# Design review: a minibinder for a DUF4160 domain-containing protein

The target is a DUF4160 domain-containing protein from the Terrabacteria group.

Target sequence: MPQIFRMGEYWIYFWTNENKPIEPIHVHIAKGKPSENATKVWITSAGNCLLCNNNSRIPSHTLRNIMRMVEARSGDIIQKWFTYFGEISYYC

Starting minibinder, 86 residues: MSPREYAERYLREVRRAAEAVRGRSARDISDAVIDVTLAEGAAVSANPELQSLFYSTQVHVSLLLLGGVDLDTALDSAARYLRERL

In silico complex, binder last:
Amino acid sequence: MPQIFRMGEYWIYFWTNENKPIEPIHVHIAKGKPSENATKVWITSAGNCLLCNNNSRIPSHTLRNIMRMVEARSGDIIQKWFTYFGEISYYC
Amino acid sequence: MSPREYAERYLREVRRAAEAVRGRSARDISDAVIDVTLAEGAAVSANPELQSLFYSTQVHVSLLLLGGVDLDTALDSAARYLRERL
């Protein structure tokens, strides 16, 4: 499981061992440690970050700051995703 | 309040928040819509399908705005998107 970066107590990561069809590129955001019920955001083909859900119940200001950092790091995230899965698709 | 009444309130609050920041960047407007979606989504947390629909509607709006679609068109499209899926 590649951890991409940390922002305060929040970890930003994706799972490399996905079961089902490989989803469009996304990352999870969790406080403390990775969990299956973490906040999920999509990365668009344009490198923008879109909120899928806020299951970790991150306060809105913090969530927006993390989303902007994910956008800033989107190139690195895309590269890592392709390295692990050999393919990439975008929710949008 | 019924799911439809919550959905119409959500759409009104989205328009109000987006209008308050009309003329700012697409990102600023999208952020305002996210704030509304988190607040209105919390109000309907007992209805996960409706909550998920609010999040999907917010994604729909954000994609249009960040893609350069004008605010009025994006908001009308979001309203149509949500209403068709109730």

Every structure and every effect on binding described here is a computed prediction, not a measurement.

## Helix 2 and the target helix

The first variant puts leucine in place of Asp31, proline in place of Asp35 and lysine in place of Leu38, all on binder helix 2. Once these edits are made, the predicted interaction with the target is undermined. In the parent sequence, meaning the best design so far, Asp31 lies against target Arg64 and Asp35 forms a salt bridge with it. Binder Leu38 rests on target Asn54, Ser60 and Leu63.

The variant cannot be placed reliably on the target, so its contacts are unknown. Removing acids beside an arginine, putting proline in a helix and charging a packing position could each do harm, but their effects cannot be separated here. The parent sequence stays.

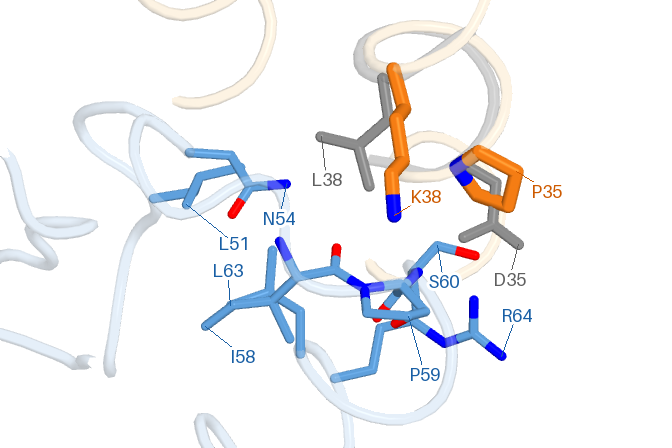
Lysine in place of binder Leu38 and proline in place of Asp35, laid onto the parent's pose near target Asn54, Ser60, Leu63 and Arg64, with old side chains gray, new ones orange and target residues blue. Dashes in these pictures mark polar contacts in a single prediction; the discussion ignores those that don't recur across predictions.

## Helix 3, the target strands and binder position 27

With aspartate in place of Ser56 on binder helix 3, the predicted affinity for the target stays about where it was. The serine has no lasting contact, while the aspartate forms a hydrogen bond with target Tyr91. The bond may only repay the cost of drawing a charged group partly out of water. The edit is not kept.

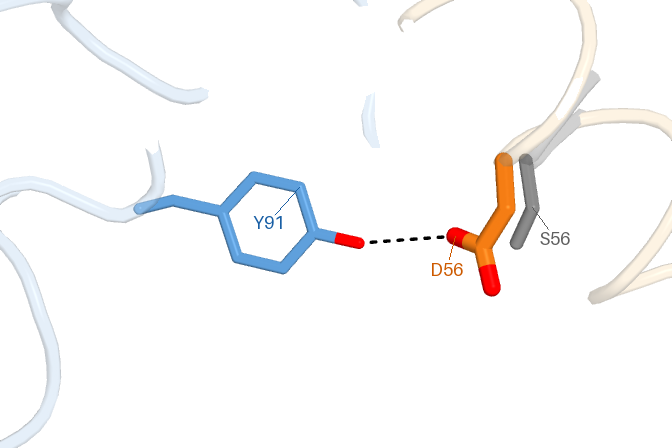
Aspartate in place of binder Ser56, with target Tyr91.

Glutamate in place of Arg4, aspartate in place of Arg27 and phenylalanine in place of Tyr55, applied together, yield a binder predicted to be looser than the parent sequence. Binder Arg4, on helix 1, has no regular partner on the target. Arg27, on binder helix 2, forms a salt bridge with target Glu71, and Tyr55, on binder helix 3, lies against Leu51 and Asn53 of a target strand.

No dependable bound arrangement emerges. The charge reversal beside target Glu71 is the natural suspect, although the missing tyrosine hydroxyl or the helix 1 edit could contribute. All three are dropped.

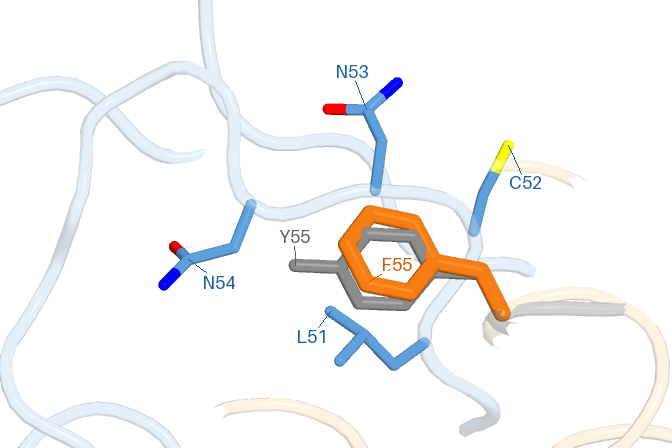
Phenylalanine in place of binder Tyr55, laid onto the parent's pose beside target Leu51, Cys52, Asn53 and Asn54.

Isoleucine in place of Val59, on binder helix 3, is a probable improvement, and a large one in predicted binding. The valine touches target Leu50 and Tyr91, whereas the isoleucine sits against target Leu50 and Leu51. It keeps valine's branched shape and adds one carbon, which plausibly fills the space over these hydrophobic strand residues more completely.

Elsewhere, binder Asp31 gains a salt bridge with target Arg64, and binder Leu66 loses its packing against target Asn48. Some of the benefit may therefore come from a small shift across the interface. This variant becomes the parent sequence.

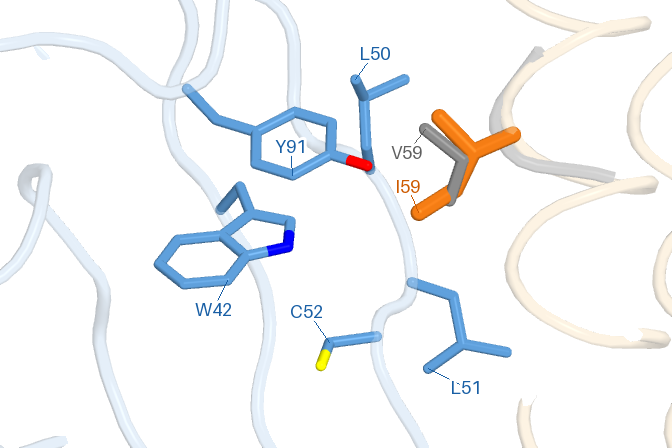
Isoleucine in place of binder Val59, with target Trp42, Leu50, Leu51, Cys52 and Tyr91.

Against the target, the variant with only aspartate in place of binder Arg27 is predicted to perform far worse than the parent sequence. The arginine pairs with target Glu71 and lies along target Arg68, despite their shared positive charge. With aspartate, the binder's placement becomes uncertain. A short acid probably loses both contacts and may repel the glutamate. The edit is thus damaging without its earlier companions, and it is discarded.

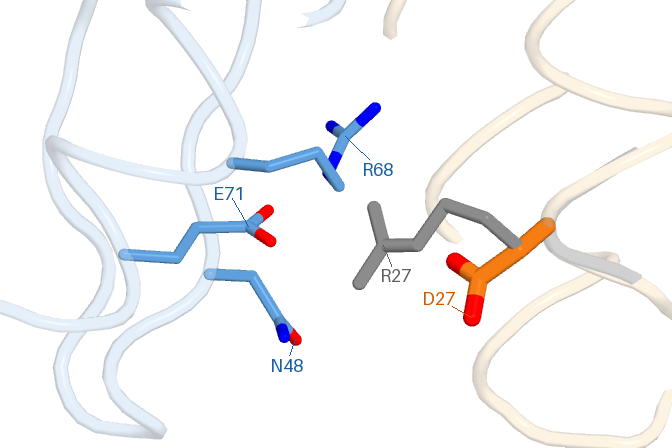
Aspartate in place of binder Arg27, laid onto the parent's pose near target Asn48, Arg68 and Glu71.

## The binder loop and its flanking helices

The next variant has glutamate in place of Asp28 on binder helix 2, glutamate in place of Ser45 in the following loop, and asparagine in place of Gln51 on binder helix 3. Once these edits are made, the modelled interaction with the target is strengthened.

None of the original residues contacts the target consistently, and neither do the new Glu28 and Asn51. Binder Glu45, however, forms a salt bridge with Arg57 in a target loop. Its added reach and negative charge offer the likeliest explanation, although no variant tests that edit alone. All three edits enter the parent sequence.

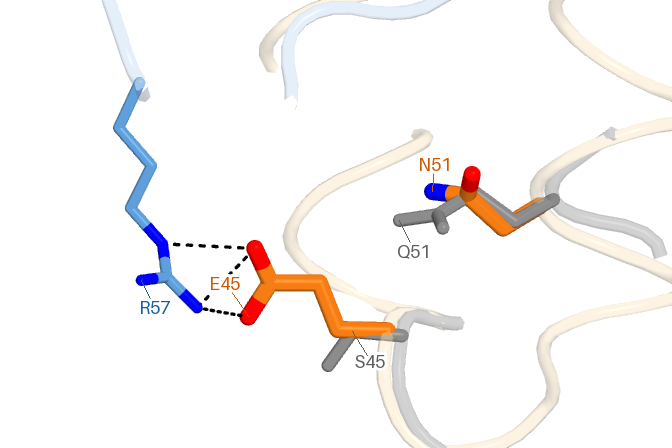
Glutamate in place of binder Ser45 and asparagine in place of binder Gln51, with target Arg57.

## Binder positions 27, 35 and 38 on helix 2

With valine in place of binder Asp35, the computed affinity for the target falls steeply. The aspartate forms a salt bridge with target Arg64, which valine cannot do, and the variant has no well-defined bound position. The lost charge is a likely cause, perhaps compounded by valine's modest tendency to form helices. Asp35 stays.

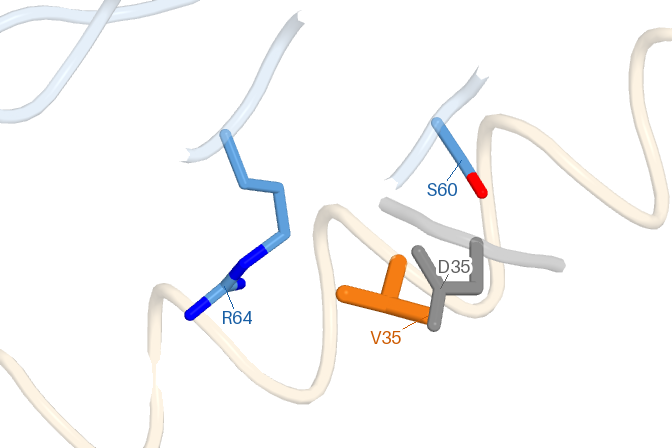
Valine in place of binder Asp35, with target Ser60 and Arg64.

Leucine in place of Asp35, valine in place of Leu38 and alanine in place of Glu45, applied to this binder, yield a much looser predicted complex. The edits remove the acids that pair with target Arg64 and Arg57, and shorten the side chain resting on target Asn54, Ser60 and Leu63. The resulting structure is too uncertain to show new contacts. Losing binder Asp35 might be enough, so the variant says little about the other two edits individually. None is retained.

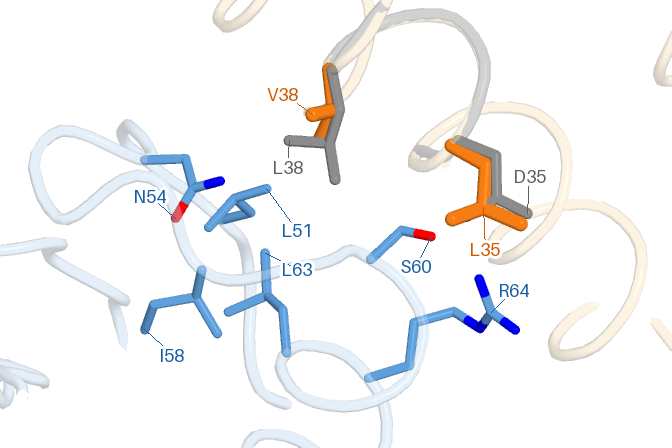
Valine in place of binder Leu38 and leucine in place of Asp35, laid onto the parent's pose near target Asn54, Ser60, Leu63 and Arg64.

Glycine in place of binder Arg27 is a probable impairment, with a large predicted loss of binding. In the current parent sequence, the arginine forms a hydrogen bond with target Asn48 as well as meeting target Arg68 and Glu71. Glycine has no side chain to offer them, and its flexibility may loosen the helix. The variant finds no convincing position on the target and is set aside.

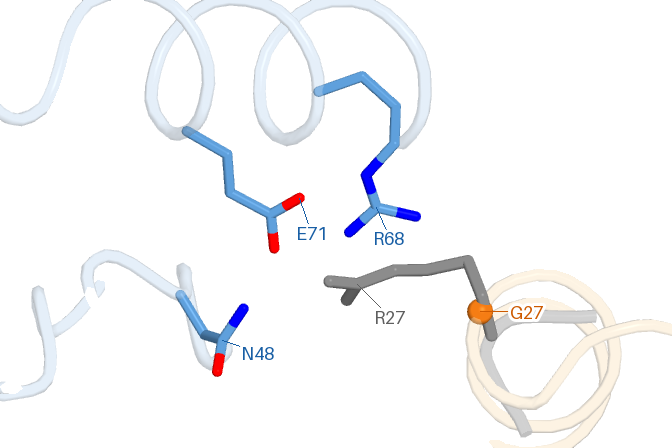
Glycine in place of binder Arg27, with target Asn48, Arg68 and Glu71.

Against the target, the variant with arginine in place of binder Asp35 is expected to perform far worse than the parent sequence. The acid that pairs with target Arg64 becomes a long, positive side chain, and the binding geometry is left unresolved. Repulsion may contribute, but neutral valine also does badly, so the missing carboxylate is the simpler common explanation. The parent sequence is unchanged.

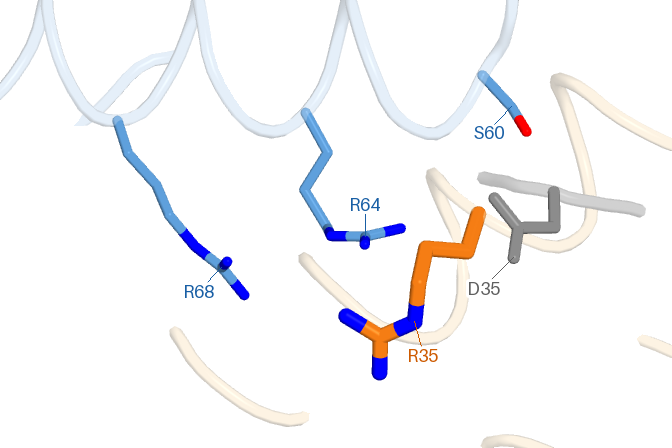
Arginine in place of binder Asp35, with target Ser60, Arg64 and Arg68.

Once glutamate is put in place of binder Leu38, the predicted interaction with the target is severely undermined. Leucine fits against target Asn54, Ser60 and Leu63, while the variant gives no trustworthy contacts. Although two of those neighbors are polar, none is positively charged, and a carboxylate tucked among them would probably lose water with little compensation. The edit is rejected.

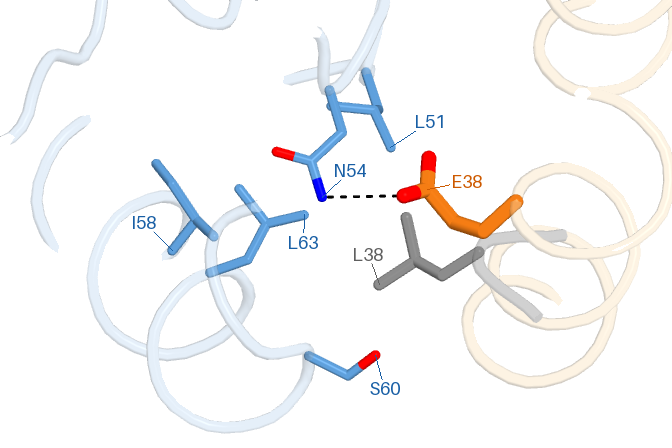
Glutamate in place of binder Leu38, with target Leu51, Asn54, Ile58, Ser60 and Leu63.

With leucine in place of binder Arg27, the modelled affinity drops sharply. Leucine only grazes target Arg68 and Glu71, and it makes neither the arginine's salt bridge nor its hydrogen bond to target Asn48. Leucine suits a helix and removes the positive charge beside target Arg68, so the result suggests that arginine's polar contacts far outweigh that repulsion. The binder keeps Arg27.

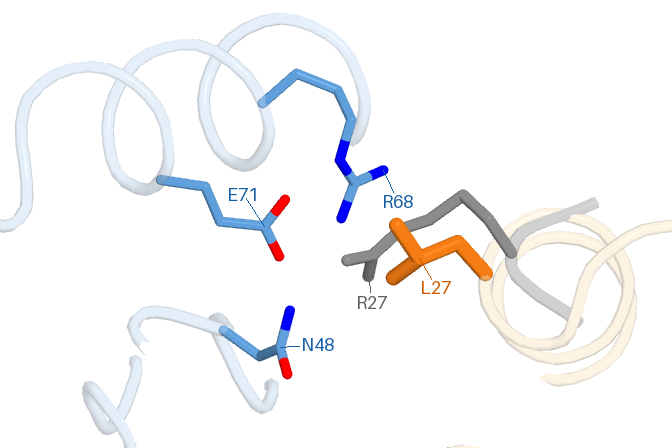
Leucine in place of binder Arg27, with target Asn48, Arg68 and Glu71.

Histidine in place of Leu38, applied to this binder, yields far looser predicted binding. The leucine's contacts with target Asn54, Ser60 and Leu63 give way to a complex too uncertain to interpret. A flat, polar ring is presumably a poor substitute for an aliphatic side chain here. Taken with the glutamate result, this points to a site that prefers a nonpolar occupant. Histidine is not adopted.

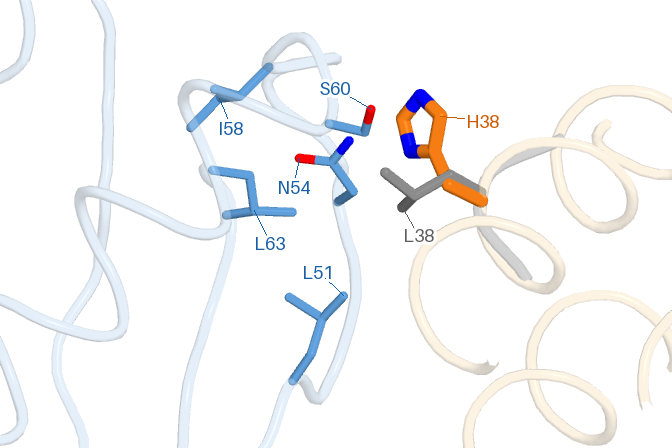
Histidine in place of binder Leu38, laid onto the parent's pose near target Leu51, Asn54, Ile58, Ser60 and Leu63.

Isoleucine in place of binder Leu38 is a probable improvement in predicted binding. It keeps the contact with target Ser60 and exchanges target Asn54 and Leu63 for Leu51, the strand residue that binder Tyr55 and Ile59 also touch. One helical turn away, binder Asp35 gains a hydrogen bond to target Ser60 and settles against target Arg64.

Leucine and isoleucine are equal in size and both nonpolar, so the gain probably comes from where the side chain branches and how that seats the helix. Ile38 joins the parent sequence.

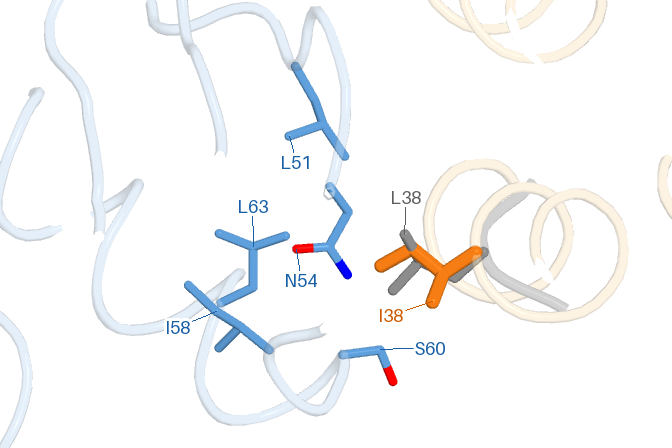
Isoleucine in place of binder Leu38, with target Leu51, Asn54, Ile58, Ser60 and Leu63.

Against the target, the variant with histidine in place of binder Arg27 is computed to perform far worse than the parent sequence. Arginine bonds with target Asn48 and Glu71 and leans on target Arg68, whereas histidine merely brushes the first two. Although polar, histidine is shorter and mostly uncharged at neutral pH. Like aspartate, glycine and leucine, it seems to lack the necessary combination of reach and positive charge. Arg27 remains.

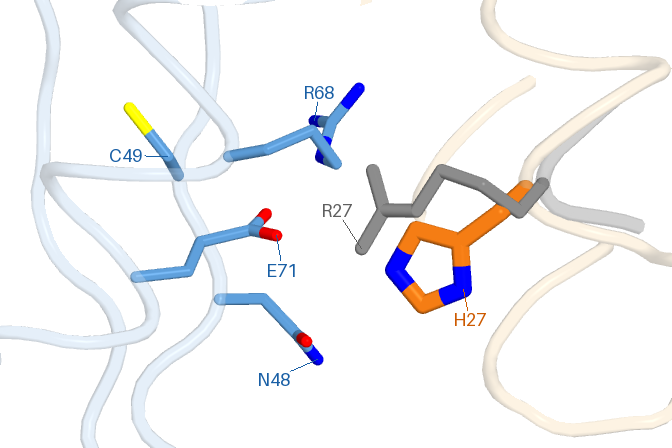
Histidine in place of binder Arg27, with target Asn48, Cys49, Arg68 and Glu71.

## Helix 1 and the strand-facing side of helix 3

Once phenylalanine is put in place of Tyr10 on binder helix 1, the predicted interaction is preserved much as in the parent sequence. Neither ring has a persistent contact with the target, which is consistent with the hydroxyl mattering little to the interface. The edit is not carried forward.

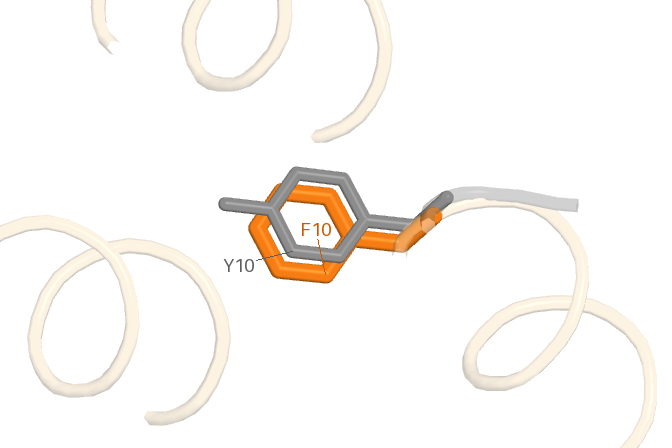
Phenylalanine in place of binder Tyr10, with no target residue near enough to draw.

With lysine in place of Leu66 on binder helix 3, the expected affinity stays roughly where it was. Leucine makes only glancing contact with target Asn48, while lysine forms a hydrogen bond with it. Binder Asp31 also regains a salt bridge with target Arg64, absent from the current parent, but binder Asp35 loses its packing against that arginine. These changes may offset one another, or a bond from so flexible a side chain may be worth little. The parent sequence keeps Leu66.

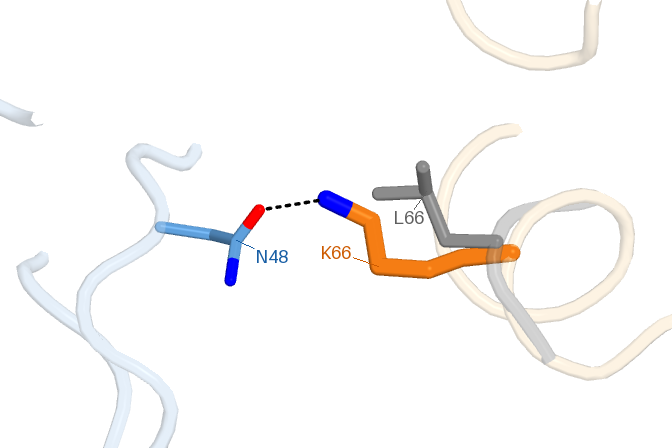
Lysine in place of binder Leu66, with target Asn48.

Tryptophan in place of Tyr55, applied to this binder, yields a much weaker predicted hold on the target. In the parent sequence, the tyrosine ring spans target Leu51, Cys52, Asn53 and Asn54. With tryptophan, no bound arrangement can be trusted. The larger double ring may not fit against this stretch, though no contacts are available to confirm a clash. Tyr55 is retained.

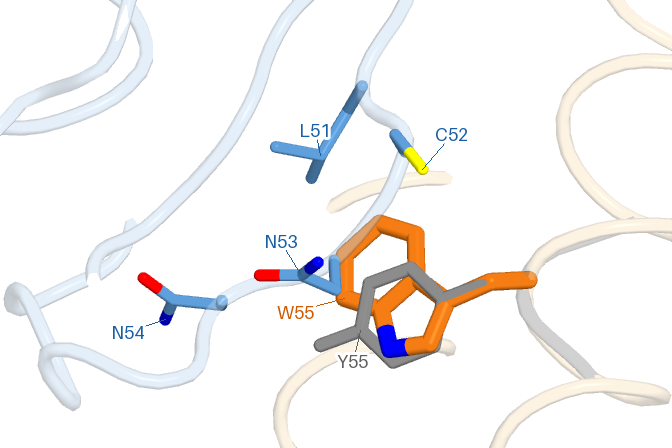
Tryptophan in place of binder Tyr55, laid onto the parent's pose beside target Leu51, Cys52, Asn53 and Asn54.

## The interface as a whole

The best design carries Glu28, Ile38, Glu45, Asn51 and Ile59 as its changes from the start. It is predicted to bind far better than the starting minibinder, and its interface is modelled with confidence.

Final sequence: MSPREYAERYLREVRRAAEAVRGRSAREISDAVIDVTIAEGAAVEANPELNSLFYSTQIHVSLLLLGGVDLDTALDSAARYLRERL

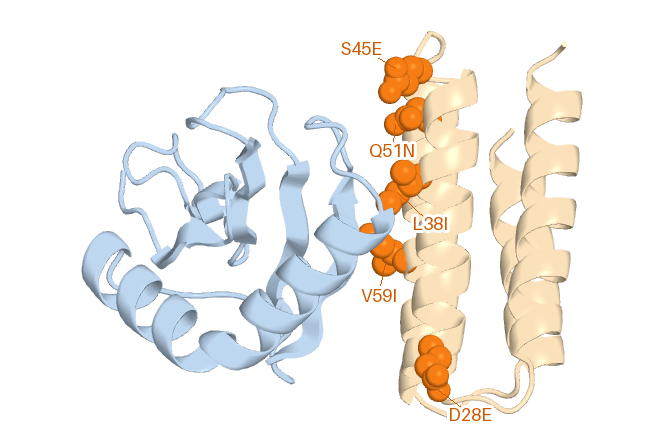
The whole final complex, with the target pale blue, the binder pale orange and side chains that differ from the start as orange spheres.

The predictions favor closely fitted nonpolar side chains around target Leu50 and Leu51. Isoleucine is preferred to leucine at binder position 38 and to valine at position 59, each shown by a single edit. Binder Tyr55 covers target Leu51 through Asn54. Binder Gln58 forms a hydrogen bond with the backbone of target Leu51, and the binder's own Leu63 rests on target Leu50 and Cys92, though no variant tests these two positions.

Around this patch, the predictions favor complementary charges. Binder position 27 calls for arginine, which reaches target Asn48, Arg68 and Glu71, and position 35 calls for aspartate, which engages target Ser60 and Arg64. Acids also appear useful at binder position 45, paired with target Arg57, and at position 31, which in the final design touches target Arg64 and pairs with target Arg68. Both are edited only in combination, so that advice is less certain.

The predictions argue against shorter neutral or acidic residues at binder position 27, loss of the acid at 35, glutamate or histidine at 38, and tryptophan at 55. Extra hydrogen bonds from positions 56 and 66 bring no clear gain. They favor keeping the salt bridges to the target helix intact while making small changes of shape to the side chains that meet the target strand.